# Fitting a Helical Minibinder to a DUF3800 Protein

A binder that covers greasy side chains must also accommodate the charged groups around them, which are costly to strip of water. This site on a DUF3800 domain-containing protein from Xanthomonadaceae posed that problem, with tryptophan, leucine and alanine lying close to lysine and arginine.

Target sequence: MDLAFCYLDEAGCPGGLPTANSQIQPVFVLTGLLLPESRIRELTKEYVALKVKYYPAAFAHLNHDLEAMRVELKGAELKKDLRKYHGDPARKTAEHFLDDLIALVKKCEGKLVSRMWIKAVGQPFNGQAVYALTTQKFSNFFQIYLKEREARGLIVADFREPRANSVISHAIFSQKFKRGRKGDVYPSILESPLFGVSDNHAGLQIADILTSAIICPMATHVYCTGYVFSPHVNPKNKYIIQRYRARIRELEYRFFSERKKIYGISVDDKHGGRTVQSLWEWRA

Starting minibinder, 68 residues: QTFTAQEIFLLRPFYTIFLEIVEENGYSDEEMEEDLKDSFENFKDLMVFISGINFDMTAEELKELMNQ

This is the structural model for those sequences.
């Protein structure tokens, strides 16, 4: 029996966007990183090596390289480096690290599902409900992925507030114990989502990096320019789109359902009702 | 039952995601009315639980509400 994991992480802010000039992030992004269990050991070992290779000063005090998994390179900080001046050493380092990281994820058969929620100015946004709802969508993707591979798996999410975690967990738990014609909606998913600290979990750390450093700033730039006037809508996010949109798209989980191709990366654009194609076809 | 504009706005993402899940699982448009009924009942309690908005309606009634 083969095993796989879906690592969930979010970026952006769960709160509503009260005005066009608000300091609240104008998007909320949830991402699932699908990884076969058989590749996680290789992924972890090489991910540790990439951290030490590109950020040796951050890990110089460690007794051995594996302790690097307790010192996280946050995607939000990498994003800041990616937006620096062309030629800045920190930008170059972040780009080379991310290039190699994405290549590593691809080599290890990693696939992405992601949903970009673009907030309407002045409208309510319930981030906790949206997280739980999006987790249902990703659990359905994961069930399909597992069935295709004749595998079973677990959803692993970053630790958050315990009551919020319980609500999200119950949302999946209740679908596994449905009565009537459908029965267990997620028969290949072994258990309701498990929540953990990202320390010592390469999948969670990589999901943070891809979501926060790449997908979230790309979504913010493409879908919020002209609608939101805050520092989050940074014109230098174009550098992230130019370098990484094709590489992210290459990792997208896709499948056929009744002769229709279904795509793992999607957007809910409250400003213009645009699709994810606005990201893929974006031009400076 | 009637809903405020705010409740309709908050329910819309749930309806959208539900329809996407139905599409992912492969129901035809015609079968969607029959299979949607069964799938919607399974998902309805979840939508109430997550949204906090109490409602009891058919998939057809929700579709009409969302298309107003």
């Amino acid at each position: 029996m083969d095993l796989a994991f879906c690592y969930l992480d979010e970026a952006g802010c769960p709160g509503g966007l009260p005005t066009a000039n608000s300091q609240i992030q104008p998007v909320f992004v949830l991402t699932g990183l699908l990884l076969p269990e058989s590749r996680i050991r290789e992924l972890t070992k090489e991910y540790v090596a990439l951290k030490v290779k590109y950020y040796p000063a951050a890990f110089a005090h460690l007794n051995h390289d594996l302790e690097a998994m307790r010192v996280e390179l946050k995607g939000a900080e990498l994003k800041k480096d990616l937006r620096k001046y062309h030629g800045d050493p920190a930008r170059k380092t972040a780009e080379h690290f991310l290039d190699d990281l994405i290549a590593l994820v691809k080599k290890c058969e990693g696939k992405l599902v992601s949903r970009m929620w673009i907030k309407a100015v002045g409208q309510p946004f319930n981030g906790q409900a949206v997280y739980a709802l999006t987790t249902q969508k990703f659990s359905n993707f994961f069930q399909i992925y597992l069935k295709e591979r004749e595998a079973r798996g677990l959803i692993v999410a970053d630790f958050r507030e315990p009551r919020a975690n319980s609500v999200i967990s119950h949302a999946i738990f209740s679908q596994k114990f449905k009565r009537g014609r459908k029965g267990d909606v997620y028969p290949s998913i072994l258990e309701s989502p498990l929540f953990g600290v990202s320390d010592n979990h390469a999948g969670l750390q990589i999901a943070d990096i891809l979501t926060s450093a790449i997908i979230c700033p790309m979504a913010t730039h493409v879908y919020c320019t002209g609608y939101v006037f805050s520092p989050h809508v940074n014109p230098k996010n174009k550098y992230i789109i130019q370098r990484y949109r094709a590489r992210i798209r290459e990792l997208e989980y896709r499948f056929f359902s009744e002769r229709k191709k279904i795509y793992g990366i999607s957007v809910d654009d409250k400003h213009g009702g645009r699709t994810v194609q606005s990201l893929w076809e974006w031009r400076a | 039952q009637t809903f405020t504009a705010q409740e309709i706005f908050l329910l819309r993402p749930f309806y959208t995601i539900f329809l996407e899940i139905v599409e992912e699982n492969g129901y035809s448009d015609e079968e969607m009315e029959e299979d949607l009924k069964d799938s919607f009942e399974n998902f309805k309690d979840l939508m109430v639980f997550i949204s906090g908005i109490n409602f009891d309606m058919t998939a057809e009634e929700l579709k009409e509400l969302m298309n107003q």

All structures and binding effects were predicted by computation, and none was measured. Each candidate was made from, and compared with, the parent sequence, the best design up to that point.

## Helices 1 and 2 across the site

The first candidate carried L10→I in binder helix 1, where leucine rested against target P124. Where this mutation was made, predicted affinity was preserved. Isoleucine found no lasting partner, suggesting that the leucine contact contributed little. The parent sequence was kept.

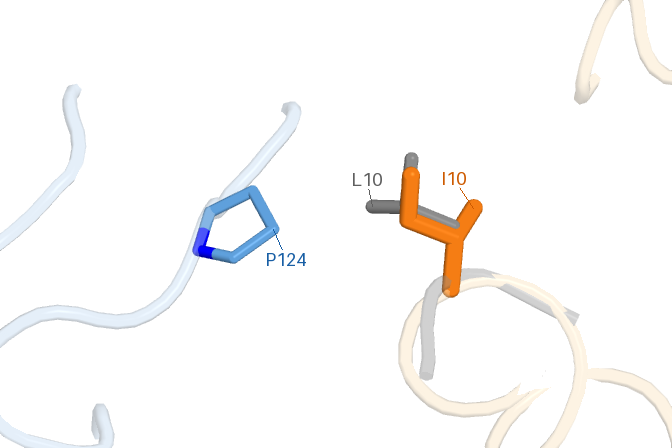
L10→I beside target P124, with the old side chain gray, the new one orange and the target blue. Throughout, dashed lines are the polar contacts of just the one model drawn; the text follows the consensus of the predictions, so the two can differ.

The next candidate combined I17→V, I21→F and D35→T. In helix 1, I17 touched target W117, L133 and K137, and I21 touched target Q136 and K137; in helix 2, D35 paired with target R181. With these mutations in place, predicted binding fell sharply, and they were discarded. No reliable complex emerged, leaving a cavity, crowding and the lost charge all as possible causes.

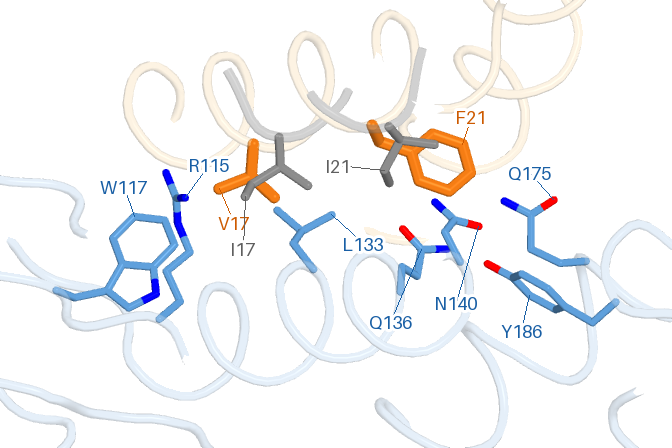
I21→F and I17→V near target W117, L133 and Q136.

L10→I was then joined by D35→E and N42→D. Binder L10 and D35 met target P124 and R181, respectively, while N42 in helix 2 leaned on target K178 and shared a backbone hydrogen bond with Q175. In summary, the prediction was a large improvement, and this became the parent sequence. Binder D42 formed a salt bridge with target K178 and a hydrogen bond with Q175, E35 paired with target K182, and I10 touched target N126. Better charge matching with the lysines was a plausible explanation, although packing also shifted elsewhere and no single mutation could be credited.

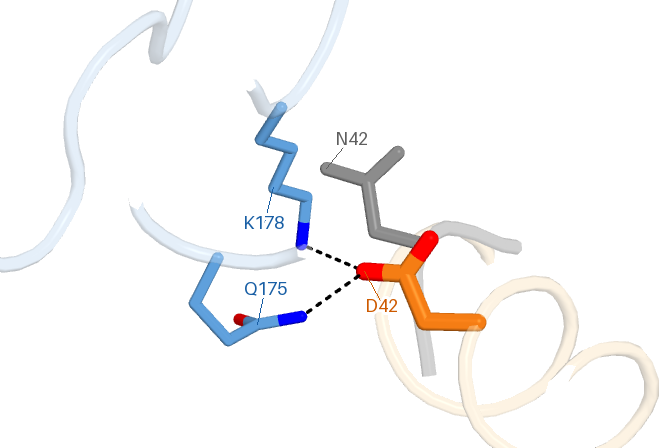
N42→D beside target Q175 and K178, with the old binder superimposed on the new pose.

## The nonpolar face and its rim

F9→N, F14→N and I17→E altered helix 1, where F9 lay against target Q123 and P124, F14 against target L133, and I17 against target W117 and L133. The variant was predicted to bind far worse and was dropped. Its placement was uncertain, but polar groups probably suited this greasy surface poorly.

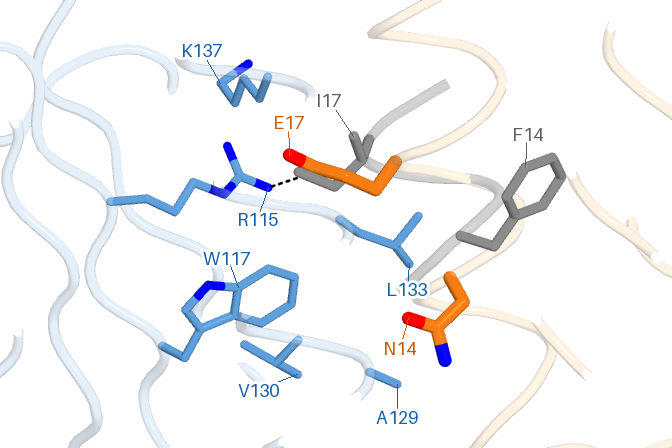
I17→E and F14→N near target W117, L133 and K137.

Another candidate carried F9→M, R12→E and L46→M. Binder F9 covered target Q123 and P124, R12 grazed target K270, and L46 in helix 2 touched target A171. Where these mutations were made, modelled affinity held steady, so the parent sequence remained. M9 kept the same partners and M46 moved to target A132. E12 paired with target K270 but also approached the target's negative D268, so attraction and repulsion may have cancelled.

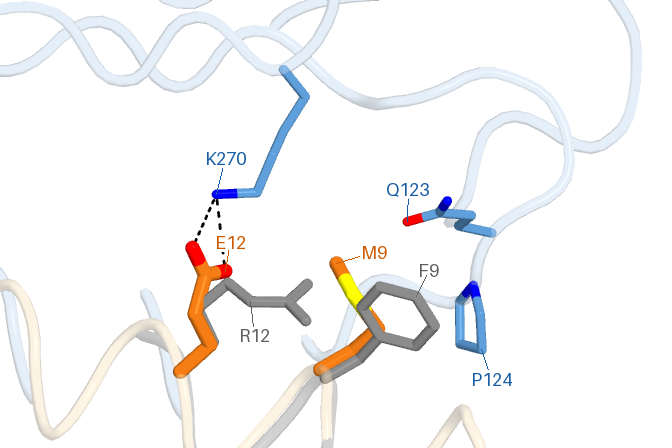
F9→M and R12→E near target Q123, P124 and K270.

## The acidic side chains and their neighbors

E20→M, I21→M and E35→V came next. Binder E20 formed salt bridges with target R115 and K137, I21 brushed target K137 and N140, and E35 paired with target K182. With these in place, computed binding fell steeply, and the candidate was set aside. No dependable arrangement was found; removing acids that faced positive charges was a likely cause.

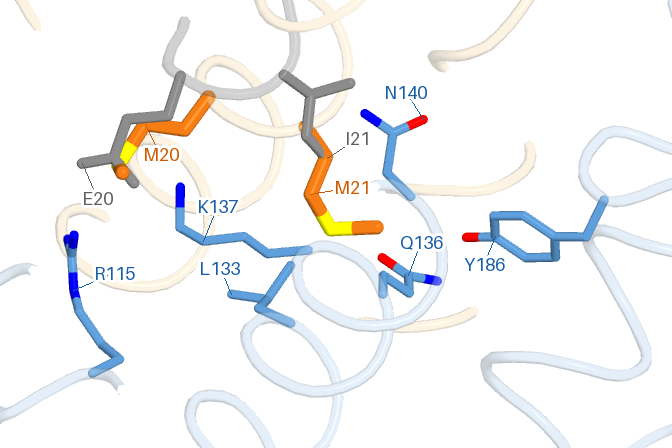
I21→M and E20→M superimposed on the earlier pose, near target R115, K137 and N140.

The following candidate combined E23→Q, E35→L and L46→R. Late in helix 1, E23 paired with target K260, touched I262 and shared a backbone hydrogen bond with S257. Binder E35 and L46 met target K182 and A171, respectively. The computed verdict was a large setback, and none was retained. Without a trustworthy complex, the loss of salt bridges could not be separated from the possible cost of burying arginine.

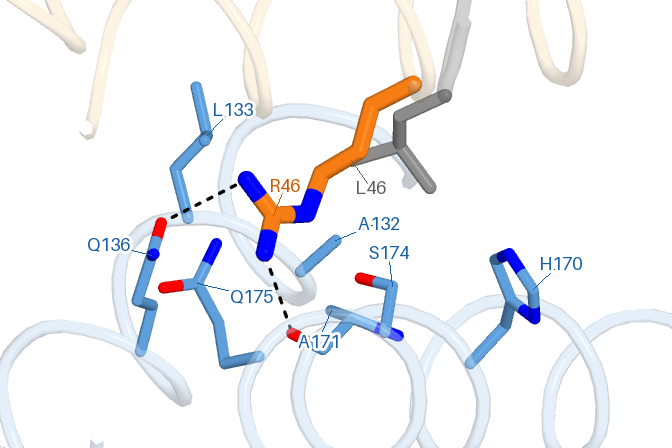
L46→R among target A132, Q136, H170 and A171.

E24→Q changed a single helix 1 residue. This glutamate formed a salt bridge with target K137, hydrogen-bonded to N140, rested on F141 and F255, and shared a backbone hydrogen bond with S257. The variant was predicted to bind far worse and was rejected. It could not be positioned reliably. Because glutamine is nearly the same size but neutral, the result pointed to a need for the carboxylate itself.

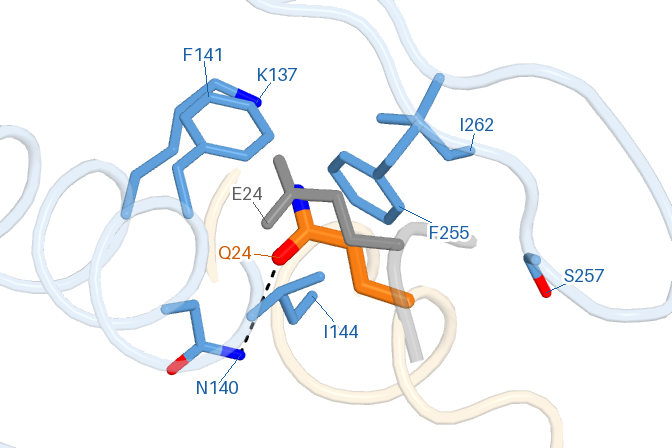
E24→Q among target K137, N140, F141 and F255.

## Around the target's W117, N126 and L133

F14→Q replaced the helix 1 ring that lay on target L133. Where this mutation was made, predicted affinity dropped sharply, so phenylalanine stayed. Glutamine still reached L133, but binder E23 lost its contacts with target S257 and I262, and D42 lost its hydrogen bond to target Q175. The ring may therefore have helped seat both helices.

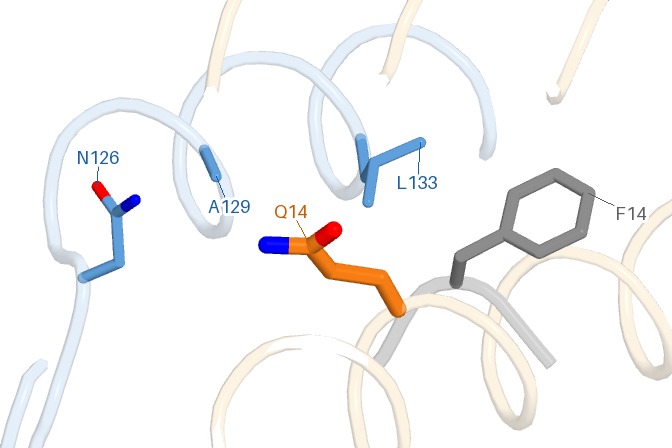
F14→Q near target N126, A129 and L133.

P13→T changed the neighboring residue, which touched target W117. With threonine in place, predicted binding rose, and the candidate became the parent sequence. T13 kept that contact and added target L133. The extra packing may have helped, as may the removal of proline, which cannot donate a helical backbone hydrogen bond.

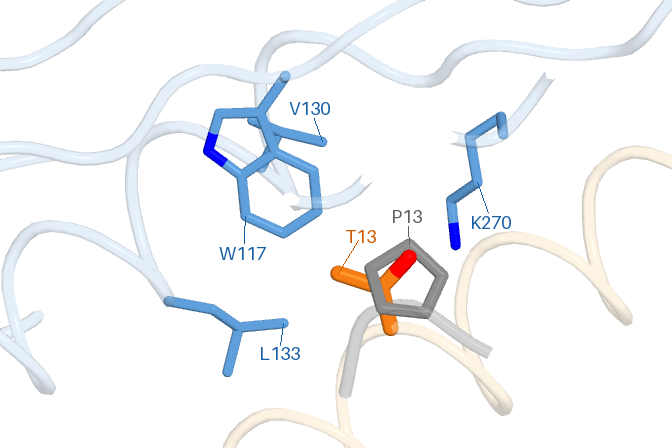
P13→T near target W117, V130 and L133.

I10→S shortened a binder side chain that now lay against target N126 and A129. The prediction amounted to a neutral change, and isoleucine was kept. Serine hydrogen-bonded to N126, perhaps offsetting lost packing, while some helix 2 contacts shifted.

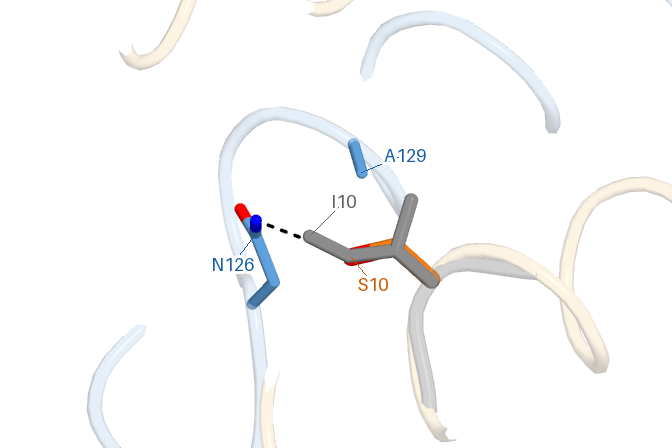
I10→S beside target N126 and A129.

## The ends of helix 1 and beyond

Q6→V, E20→F and E24→L spanned helix 1. Q6 touched target P124 and hydrogen-bonded to N126, E20 paired with target R115 and K137, and E24 held its network around target K137 and N140. The variant was expected to bind far worse and was abandoned. No credible binding geometry emerged. Losing the charge at position 24 might have sufficed, given E24→Q, but the other mutations could also have contributed.

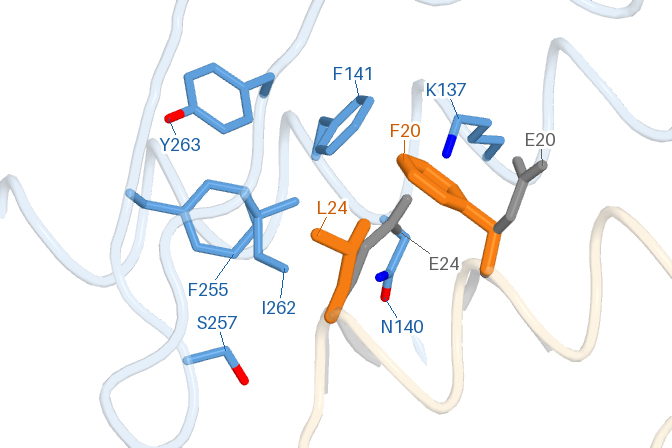
E24→L and E20→F superimposed on the earlier pose, near target K137, N140 and F255.

Q6→K, F9→Y and F43→I were tried together. Binder Q6 met target P124 and N126; F9 nestled among target P124, F125, N126, V130 and K270; and F43 in helix 2 touched target L133. Where these mutations were made, modelled affinity fell greatly, and the parent sequence stood. The complex was too uncertain to show why, though a buried hydroxyl or poorer cover of L133 was conceivable.

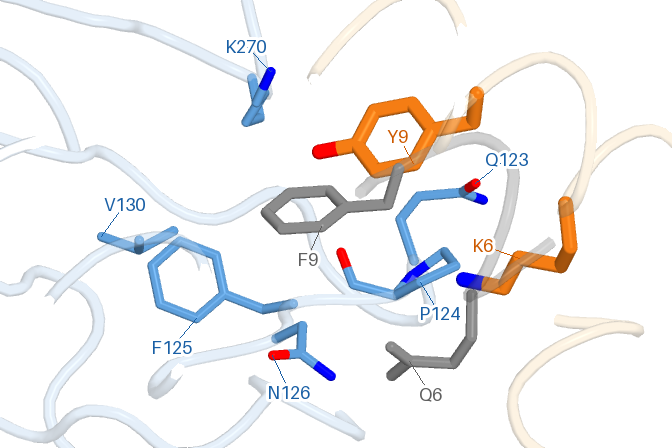
F9→Y and Q6→K superimposed on the earlier pose, near target P124, N126 and K270.

A further candidate carried I21→M, Y27→L and E60→K. Binder I21 touched target K137, loop residue Y27 skimmed target K182, and E60 in helix 3 had no regular partner. With these in place, predicted binding stayed level, and they were not adopted. M21 lightly touched target Q136, K137 and N140, L27 and K60 made no persistent contact, and binder E34 lost its salt bridge to target R181. This apparent tolerance of methionine suggested that the earlier loss involving I21→M owed more to removing E20, E35 or both.

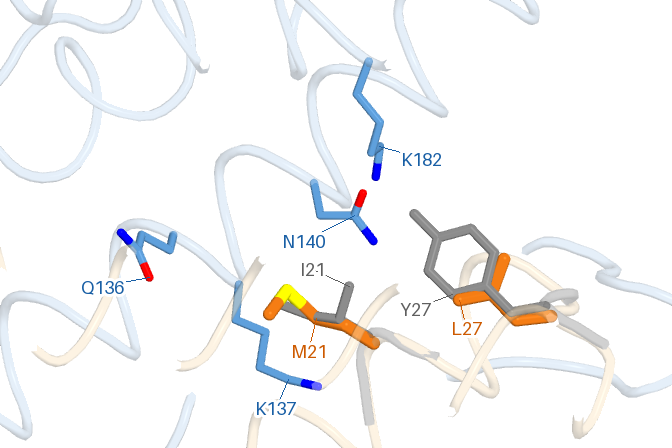
I21→M and Y27→L near target Q136, K137, N140 and K182.

## The whole interface

The best design carried L10→I, P13→T, D35→E and N42→D. It was predicted to bind far better than the starting design, through a confidently modelled interface.

Final sequence: QTFTAQEIFILRTFYTIFLEIVEENGYSDEEMEEELKDSFEDFKDLMVFISGINFDMTAEELKELMNQ

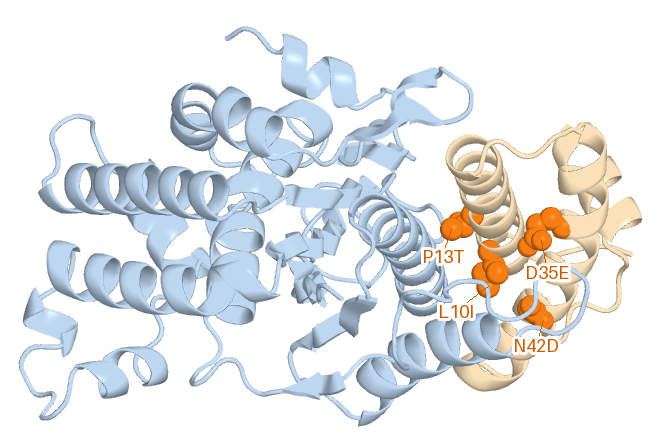
The final complex, with the target pale blue, the binder pale orange and side chains differing from the start as orange spheres.

The predictions favored a nonpolar center, with binder F14, I17 and F43 covering target L133, and threonine rather than proline at position 13 beside target W117. Binder F9, L46, F49 and I50 extended this surface. Around it, the favored design set acids against positive charges: E20 and E24 near target K137, E23 near target K260, and E35 and D42 near target K178.

Binder position 10 accepted leucine, isoleucine or serine, and methionine was tolerated in combinations at 9, 21 and 46. The clearest changes to avoid, each tested alone, were neutralizing E24 and exchanging F14 for polar glutamine. Combined mutations also argued, less specifically, against removing other interface acids or placing charges on the nonpolar face.